# Varying a nanobody against CutA

The surface this nanobody covered in the models was mostly helical: two helices offering small hydrophobic side chains and a glutamine, bordered by charged residues and an adjoining loop. It belongs to the periplasmic divalent cation tolerance protein CutA from Granulibacter bethesdensis. All structures and binding outcomes here were predicted by computer, and none was measured.

The target sequence: MTEEKPVVVYATCADEEEARRIGRALIEACLAACVNMRPHTAIYRWNGQIEEGAEFGLLIKTTASQQEAAMALIRQMHSYELPGILCLHVAGGDPAYLQWICDNAGGQR

The starting nanobody (VHH): QVQLQESGGGLVQAGGSLRLSCAASGSTIKDLSPGWYRQAPGKQREFVAISLGTLEIYAGSVKGRFTISRDNAKNTVYLQMNSLEPEDTAVYYCNVNKNGKFYWGQGTQVTVSA

This is the structural model for those sequences.
């Protein structure tokens, strides 16, 4: 389908409760078809030191037309001063699943 | 440092309307993205609406019935709630997020009776 394109927004959250709050809000606002929540350990440099911490990742299945609003909602709800929020192009995928994302992001239910 | 005060809550019959106000001080809302959240008894606080300046975002359960707006001259954000249903009963909070720090009002109770 050439008029709407699926994308994945990736966001990192401080903990499960934040990830769940943000993920639910995205679904409730019809800004995502699906949100996957995953625990992970982040390794990063902070104040000259390499640090390690537990976080939760969100993989947000949405569309190009909805991504700006989705990322804005995430930022409004996020506890980090500089949250990790990325939009990822979908180079391809199962056609039925890609269509499902497009049908279920941005719809009122 | 940002202070928020909600008002306008109350008891209303199903199908009715209310307008909530959130007066802000300590910072101008023009430069912020204020939002409304609600919490029903025994439930987690949930997103209702956010004003992003050029875009308004609503929870699906309220879209078409609620309208967020702002008056920058009065440094106030509003939530116009129409076609109220008993499921809208909750304490409503306004908030702003300034660089990862959340500022909340104290909340205003909205009760929708059948």

Residues are numbered sequentially along each chain, without an antibody numbering scheme. At the start, the binder's Ser33, Tyr37, Asn95 and Asn97 hydrogen-bonded with CutA's Gln76. The binder's Phe47, Ile50, Leu52, Leu55 and Ile57 covered a target patch that included Ala25, Ala29, Ala69, Ala72 and Leu73, while its CDR3 loop lay along target residues Met77 to Glu81. Every substitution below was made in the binder, on the best design so far, called the parent sequence.

1. The first variant combined p.Leu52Asp and p.Ala59Ile in CDR2. Leu52 had rested on the target's Ala72, and Ala59 had grazed its Glu28 and Ala29. Predicted affinity fell, and the starting design remained the parent. The variant had no reliable modelled pose, so its contacts could not explain the loss.

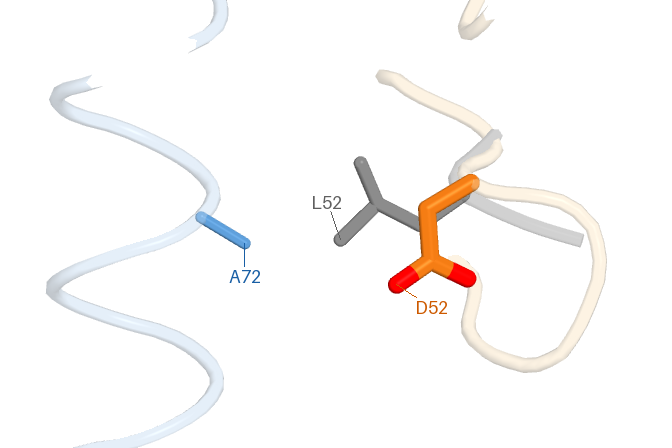
Substitution p.Leu52Asp laid onto the parent's pose near CutA's Ala72, with the old side chain gray, the new one orange and the target blue. Dashes in these pictures mark polar contacts in a single prediction; the text counts only contacts that most of the models share.

2. Next came p.Pro34Val in CDR1 and p.Phe102His in CDR3. Pro34 had only brushed CutA's Gln76, whereas Phe102 had lain against its Met77, His78 and Ser79. Predicted affinity rose, making this the new parent sequence. His102 stayed against the target's Met77 and hydrogen-bonded to the backbone of its His78. Elsewhere, binder Leu55 gained contact with target Glu68, while binder Leu52, Asn97 and Asn99 loosened from target Ala72, His78 and Glu81, respectively. A polar ring may suit exposed loop backbone better than phenylalanine does, though neither substitution was tested alone.

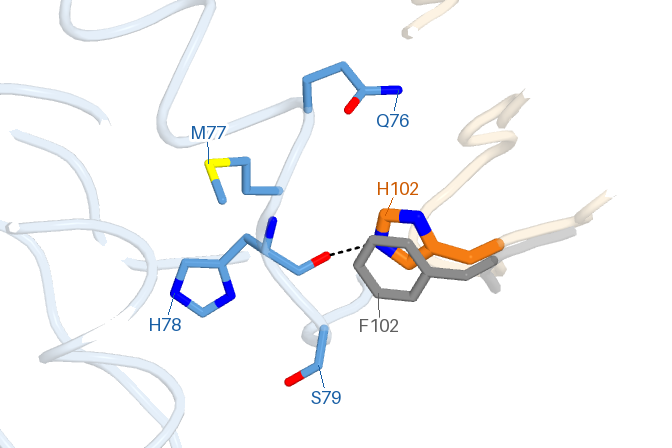
Substitution p.Phe102His beside CutA's Gln76, Met77, His78 and Ser79.

3. This variant paired p.Val34His with p.Leu55Tyr. Val34 had made marginal contact with the target's Gln76, and Leu55, in CDR2, had sat on its Glu68 and Ala69. Predicted affinity was far lower, and both substitutions were dropped. No dependable pose emerged. Either ring might have been too bulky for its site, but their effects could not be separated.

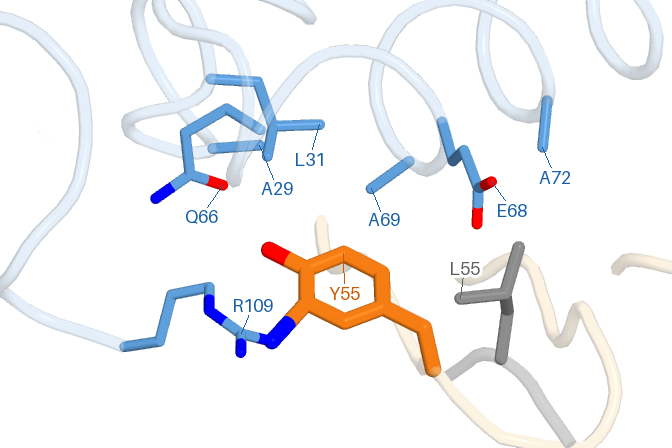
Substitution p.Leu55Tyr among target residues including Glu68, Ala69 and Ala72.

4. Two side chains were trimmed by p.Ile57Val in CDR2 and p.Asn99Gly in CDR3. Ile57 had contacted CutA's Leu31, Ala69 and Leu73, and Asn99 had just reached its Glu81. Predicted affinity was about the same, so the parent was retained. Val57 kept only the target's Ala69, and Gly99 skimmed its Tyr80 and Glu81. Binder Leu52 regained target Ala72, and binder Asn97 bonded again to the backbone of target His78, which may have offset the lost packing.

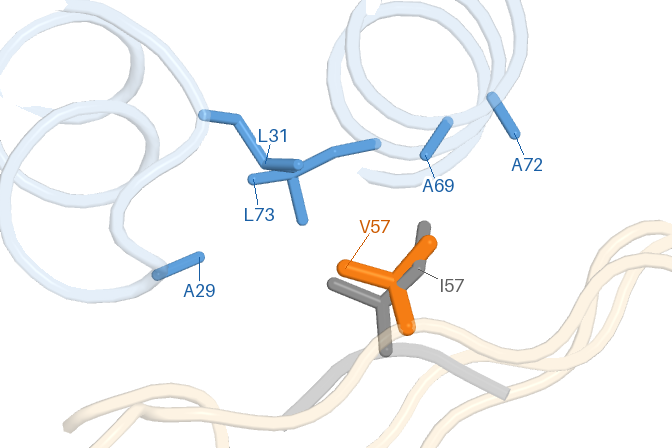
Substitution p.Ile57Val with CutA's Leu31, Ala69 and Leu73.

5. On its own, p.Ser33Thr added a methyl group to a CDR1 residue that had lightly touched the target's Gln76. Predicted affinity fell, and serine stayed. Thr33 pressed against that glutamine, and binder Asn97 recovered its bond to the backbone of target His78. These apparent gains did not explain the decline.

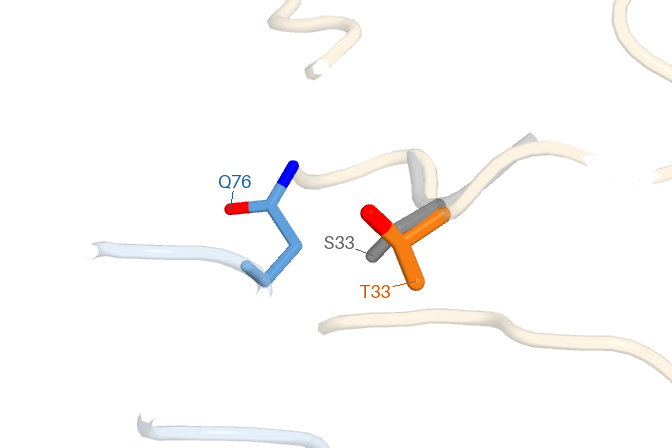
Substitution p.Ser33Thr next to CutA's Gln76.

6. The substitution p.Ala59Ile was then tried alone, where alanine had scarcely reached CutA's Glu28. Predicted affinity was higher, and Ile59 joined the parent sequence. The longer side chain settled against that glutamate. Although glutamate ends in a charge, its stem is hydrocarbon, and isoleucine probably covered surface that alanine was too short to use.

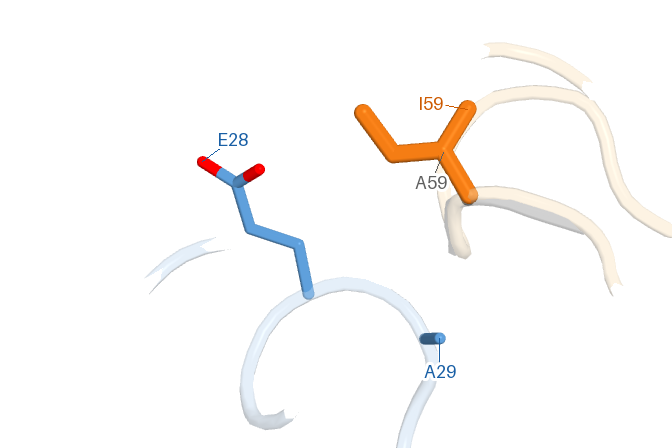
Substitution p.Ala59Ile beside the target's Glu28 and Ala29.

7. Here p.Ser33Glu accompanied p.His102Leu. In the current parent, Ser33 had leaned on the target's Gln76, while His102 had contacted its Met77 and bonded to its His78 backbone. Predicted affinity fell steeply, and the parent stood. The variant could not be placed with confidence. Leucine's side chain cannot form histidine's hydrogen bond, and glutamate brought a negative charge to a site already bordered by acidic residues, so either could have been responsible.

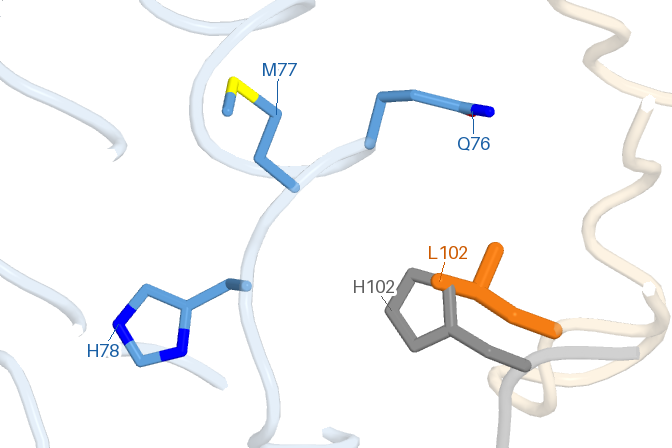
Substitution p.His102Leu with CutA's Gln76, Met77 and His78.

8. Three substitutions came together: p.Ser33Arg, the reversion p.Val34Pro, and p.Leu52Asp. Ser33 had rested against CutA's Gln76, Val34 had grazed the same residue, and Leu52 had only skimmed its Ala72. Predicted affinity rose, and all three were carried forward. Arg33 lay along the target's Arg75 and Gln76, with a backbone hydrogen bond to the latter, which Pro34 still only brushed. Asp52 sat against target Ala72, and binder His102 gained a bond to the backbone of target Met77. Arginine's long chain may have supplied enough packing to outweigh the like charge of CutA's Arg75, but no single change could be credited. The parent now held both substitutions from variant 1, suggesting that their effect depended on the surrounding sequence.

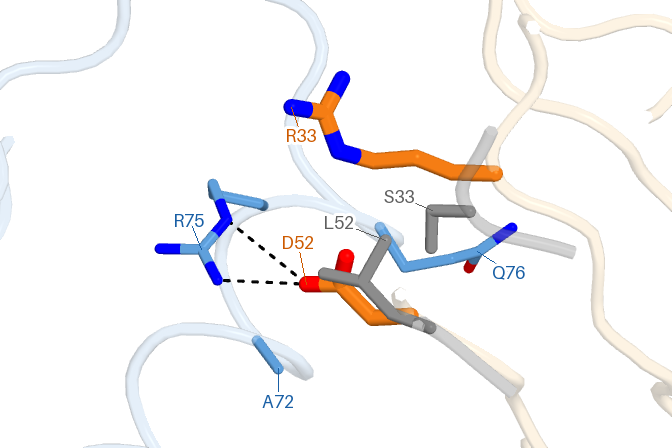
Substitutions p.Ser33Arg and p.Leu52Asp near CutA's Ala72, Arg75 and Gln76.

9. The reversions p.Arg33Ser and p.Ile59Ala were combined with p.Asn99Gly. Arg33 had covered the target's Arg75 and Gln76, Ile59 had met its Glu28, and Asn99 had hovered by its Tyr80 and Glu81. Predicted affinity was lower, and the variant was set aside. Ser33 kept the backbone hydrogen bond but lost the packing, Ala59 and Gly99 made only faint contacts, and binder Phe47 slipped off target Ala29. Shortening residues 33 and 59 was the likeliest cause, consistent with variant 6 for the latter.

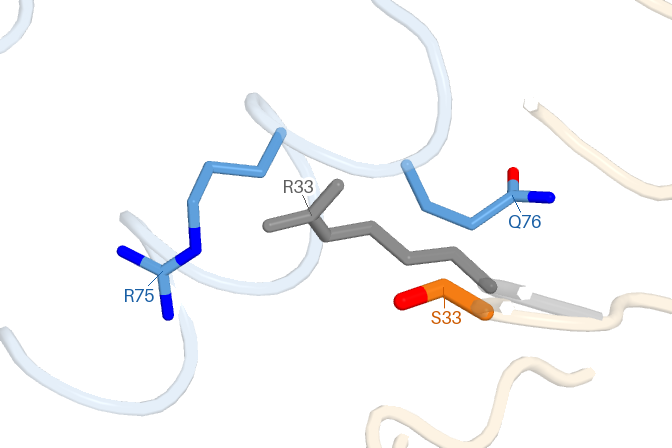
Substitution p.Arg33Ser beside the target's Arg75 and Gln76.

10. With p.Asn99Thr, the only change was to a residue at the fringe of CutA's Tyr80 and Glu81. Predicted affinity held roughly steady, and Asn99 was kept. Threonine touched the same pair just as lightly, so this side chain probably contributed little.

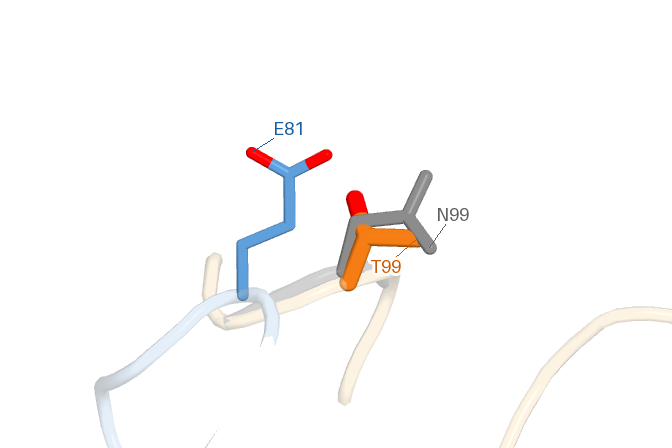
Substitution p.Asn99Thr near CutA's Glu81.

11. In CDR2, p.Ile50Val shortened a side chain that had nestled against the target's Leu73 and Gln76. Predicted affinity was essentially unchanged, and the parent kept isoleucine. Valine reached both target residues as well, suggesting that the extra carbon was dispensable.

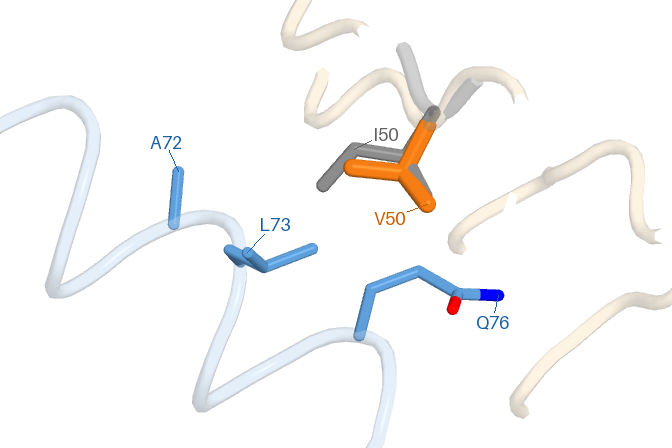
Substitution p.Ile50Val with the target's Ala72, Leu73 and Gln76.

12. Another variant joined p.Arg33Pro to p.Asn99Tyr. Arg33 had lain along CutA's Arg75 and Gln76 and bonded to the latter, while Asn99 had brushed its Tyr80 and Glu81. Predicted affinity fell, and neither was adopted. Tyr99 made firmer contact with the target's Glu81, but Pro33 hardly reached its Gln76 and the hydrogen bond disappeared. Proline lacks both arginine's reach and a backbone NH, and those losses plausibly outweighed anything tyrosine added.

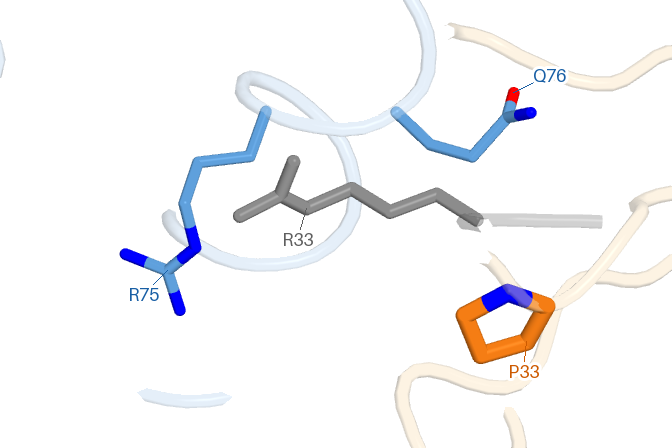
Substitution p.Arg33Pro next to CutA's Arg75 and Gln76.

13. The substitution p.Ile57Leu moved a branch in a side chain that, in this parent, had rested on the target's Ala69. Predicted affinity came out lower, so Ile57 remained. Leucine contacted both Ala69 and Leu73 of CutA, leaving no lost contact to blame. Because valine had been tolerated in variant 4, branching close to the backbone may matter here, although that variant had a different parent and a second substitution.

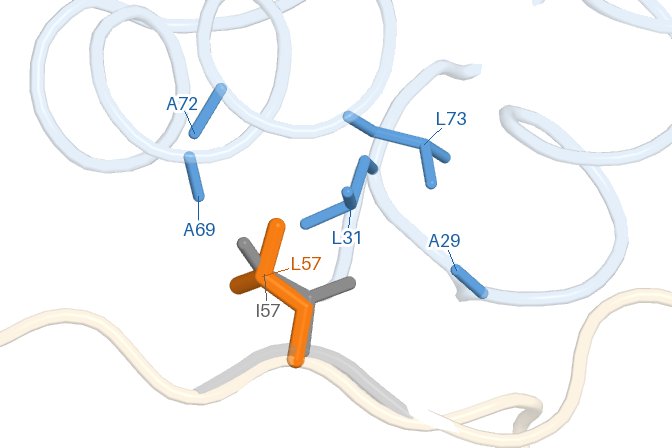
Substitution p.Ile57Leu among CutA's Leu31, Ala69 and Leu73.

14. Larger residues entered CDR1 and CDR3 through p.Pro34Tyr and p.Gly100Leu. Pro34 had grazed the target's Gln76, and Gly100 had skirted its loop from His78 to Glu81. Predicted affinity fell sharply, leaving the parent in place. There was no trustworthy pose to inspect. As in variant 3, an aromatic ring at position 34 accompanied a large loss, but replacing glycine could also have crowded or reshaped CDR3.

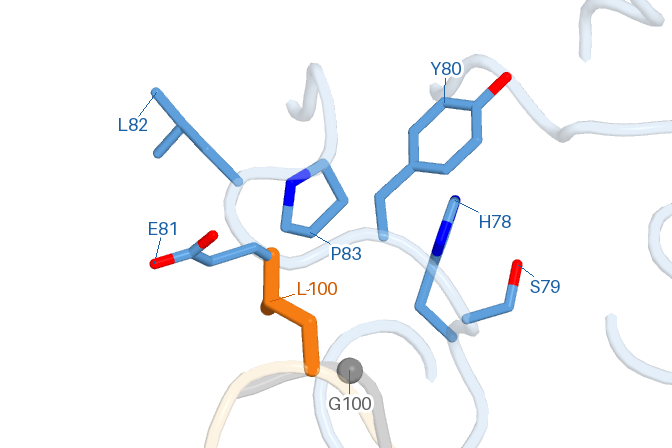
Substitution p.Gly100Leu laid onto the parent's pose beside CutA's residues His78 to Pro83.

15. In CDR3, p.Asn95Gly removed a side chain that had hydrogen-bonded to CutA's Gln76. Predicted affinity was far lower, and asparagine was retained. Gly95 made only slight contact with the glutamine, and new packing against it by binder Tyr37 did not compensate. This lone substitution pointed to the hydrogen bond as an important anchor, though glycine's flexibility may have added to the cost.

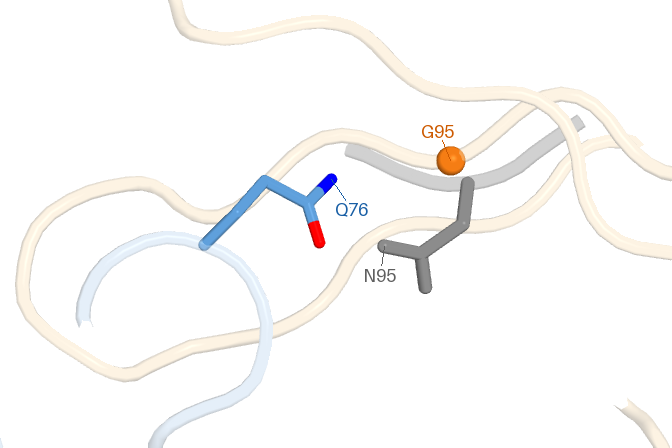
Substitution p.Asn95Gly beside the target's Gln76.

16. This variant carried p.Asp52Tyr, p.Ile57Leu and p.Gly100Leu. Asp52 had sat on the target's Ala72 and Ile57 on its Ala69, with Gly100 just touching its loop from His78 to Glu81. A large fall in predicted affinity followed, and the parent was unchanged. No pose could be assigned reliably. Leu57 had already been unfavorable alone and Leu100 had featured in another large loss, so the tyrosine's share was unknown.

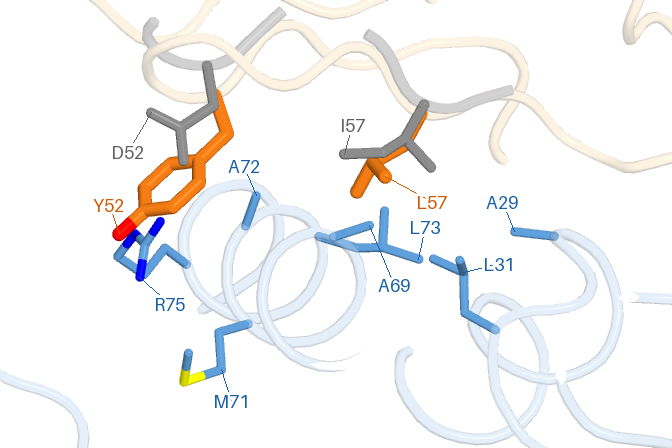
Substitutions p.Ile57Leu and p.Asp52Tyr laid onto the parent's pose near CutA's Ala69, Ala72, Leu73 and Arg75.

17. The CDR1 substitution p.Gly35Phe was made with p.Ile50Val and p.Asp52Ala. Gly35 had skimmed CutA's Gln76, Ile50 had contacted its Leu73 and Gln76, and Asp52 had met its Ala72. Predicted affinity was much lower, and the variant was discarded. Its position on the target was uncertain. Since Val50 had been tolerated alone, suspicion fell on phenylalanine crowding the target's glutamine, on the loss of aspartate, or on the combination.

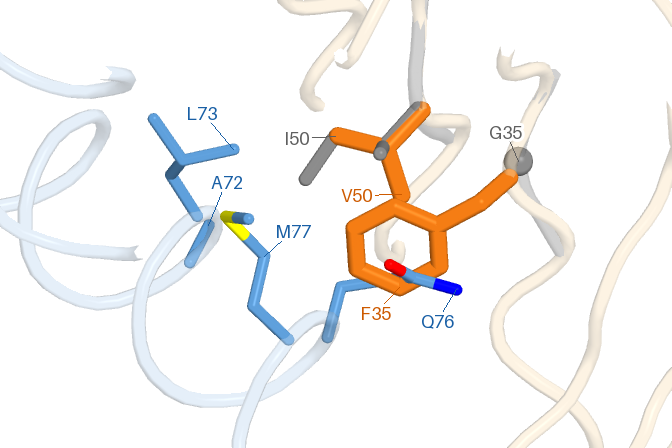
Substitutions p.Ile50Val and p.Gly35Phe laid onto the parent's pose with CutA's Ala72, Leu73, Gln76 and Met77.

The best design overall was variant 8, which differed from the start by p.Ser33Arg, p.Leu52Asp, p.Ala59Ile and p.Phe102His. Its predicted affinity was far higher than the starting design's, and its interface was modelled with confidence.

Its sequence: QVQLQESGGGLVQAGGSLRLSCAASGSTIKDLRPGWYRQAPGKQREFVAISDGTLEIYIGSVKGRFTISRDNAKNTVYLQMNSLEPEDTAVYYCNVNKNGKHYWGQGTQVTVSA

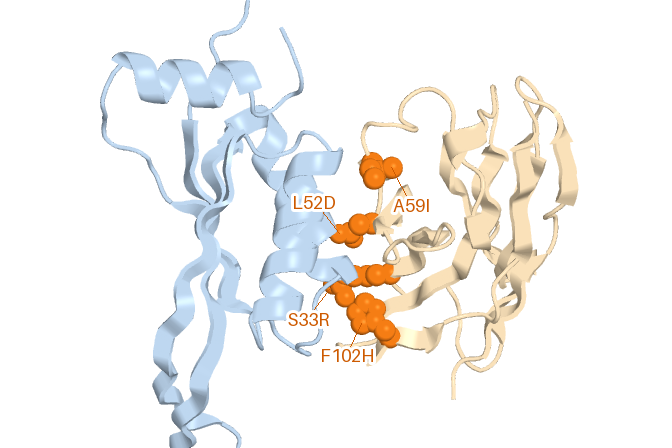
The whole final complex, with CutA pale blue, the nanobody pale orange and the side chains that differ from the start as orange spheres.

The predictions favored a binder that surrounded CutA's Gln76 with hydrogen-bonding partners. The evidence was clearest for the binder's Asn95, which was joined there by Tyr37, Asn97 and Arg33. They also favored a long arginine at binder position 33, a histidine at 102 able to bond with the backbone of target Met77 and His78, and, in that company, aspartate at 52. Each of those three arrived with other substitutions, so their individual value remained uncertain.

Over the helices, the preference was for moderately sized hydrophobic side chains: isoleucine at binder position 59 against target Glu28, isoleucine or valine at 50 against target Leu73, and isoleucine over leucine at 57 against target Ala69. The binder's Phe47, Leu55 and Gly60 completed this face but were never varied alone. Position 99 tolerated small replacements without gaining from them.

The predictions argued against removing the binder's Asn95 side chain or putting threonine at 33. More tentatively, they argued against proline or glutamate at 33, leucine at 102, and bulky residues at 34, 35, 52, 55 or 100, all of which were tried only in combination.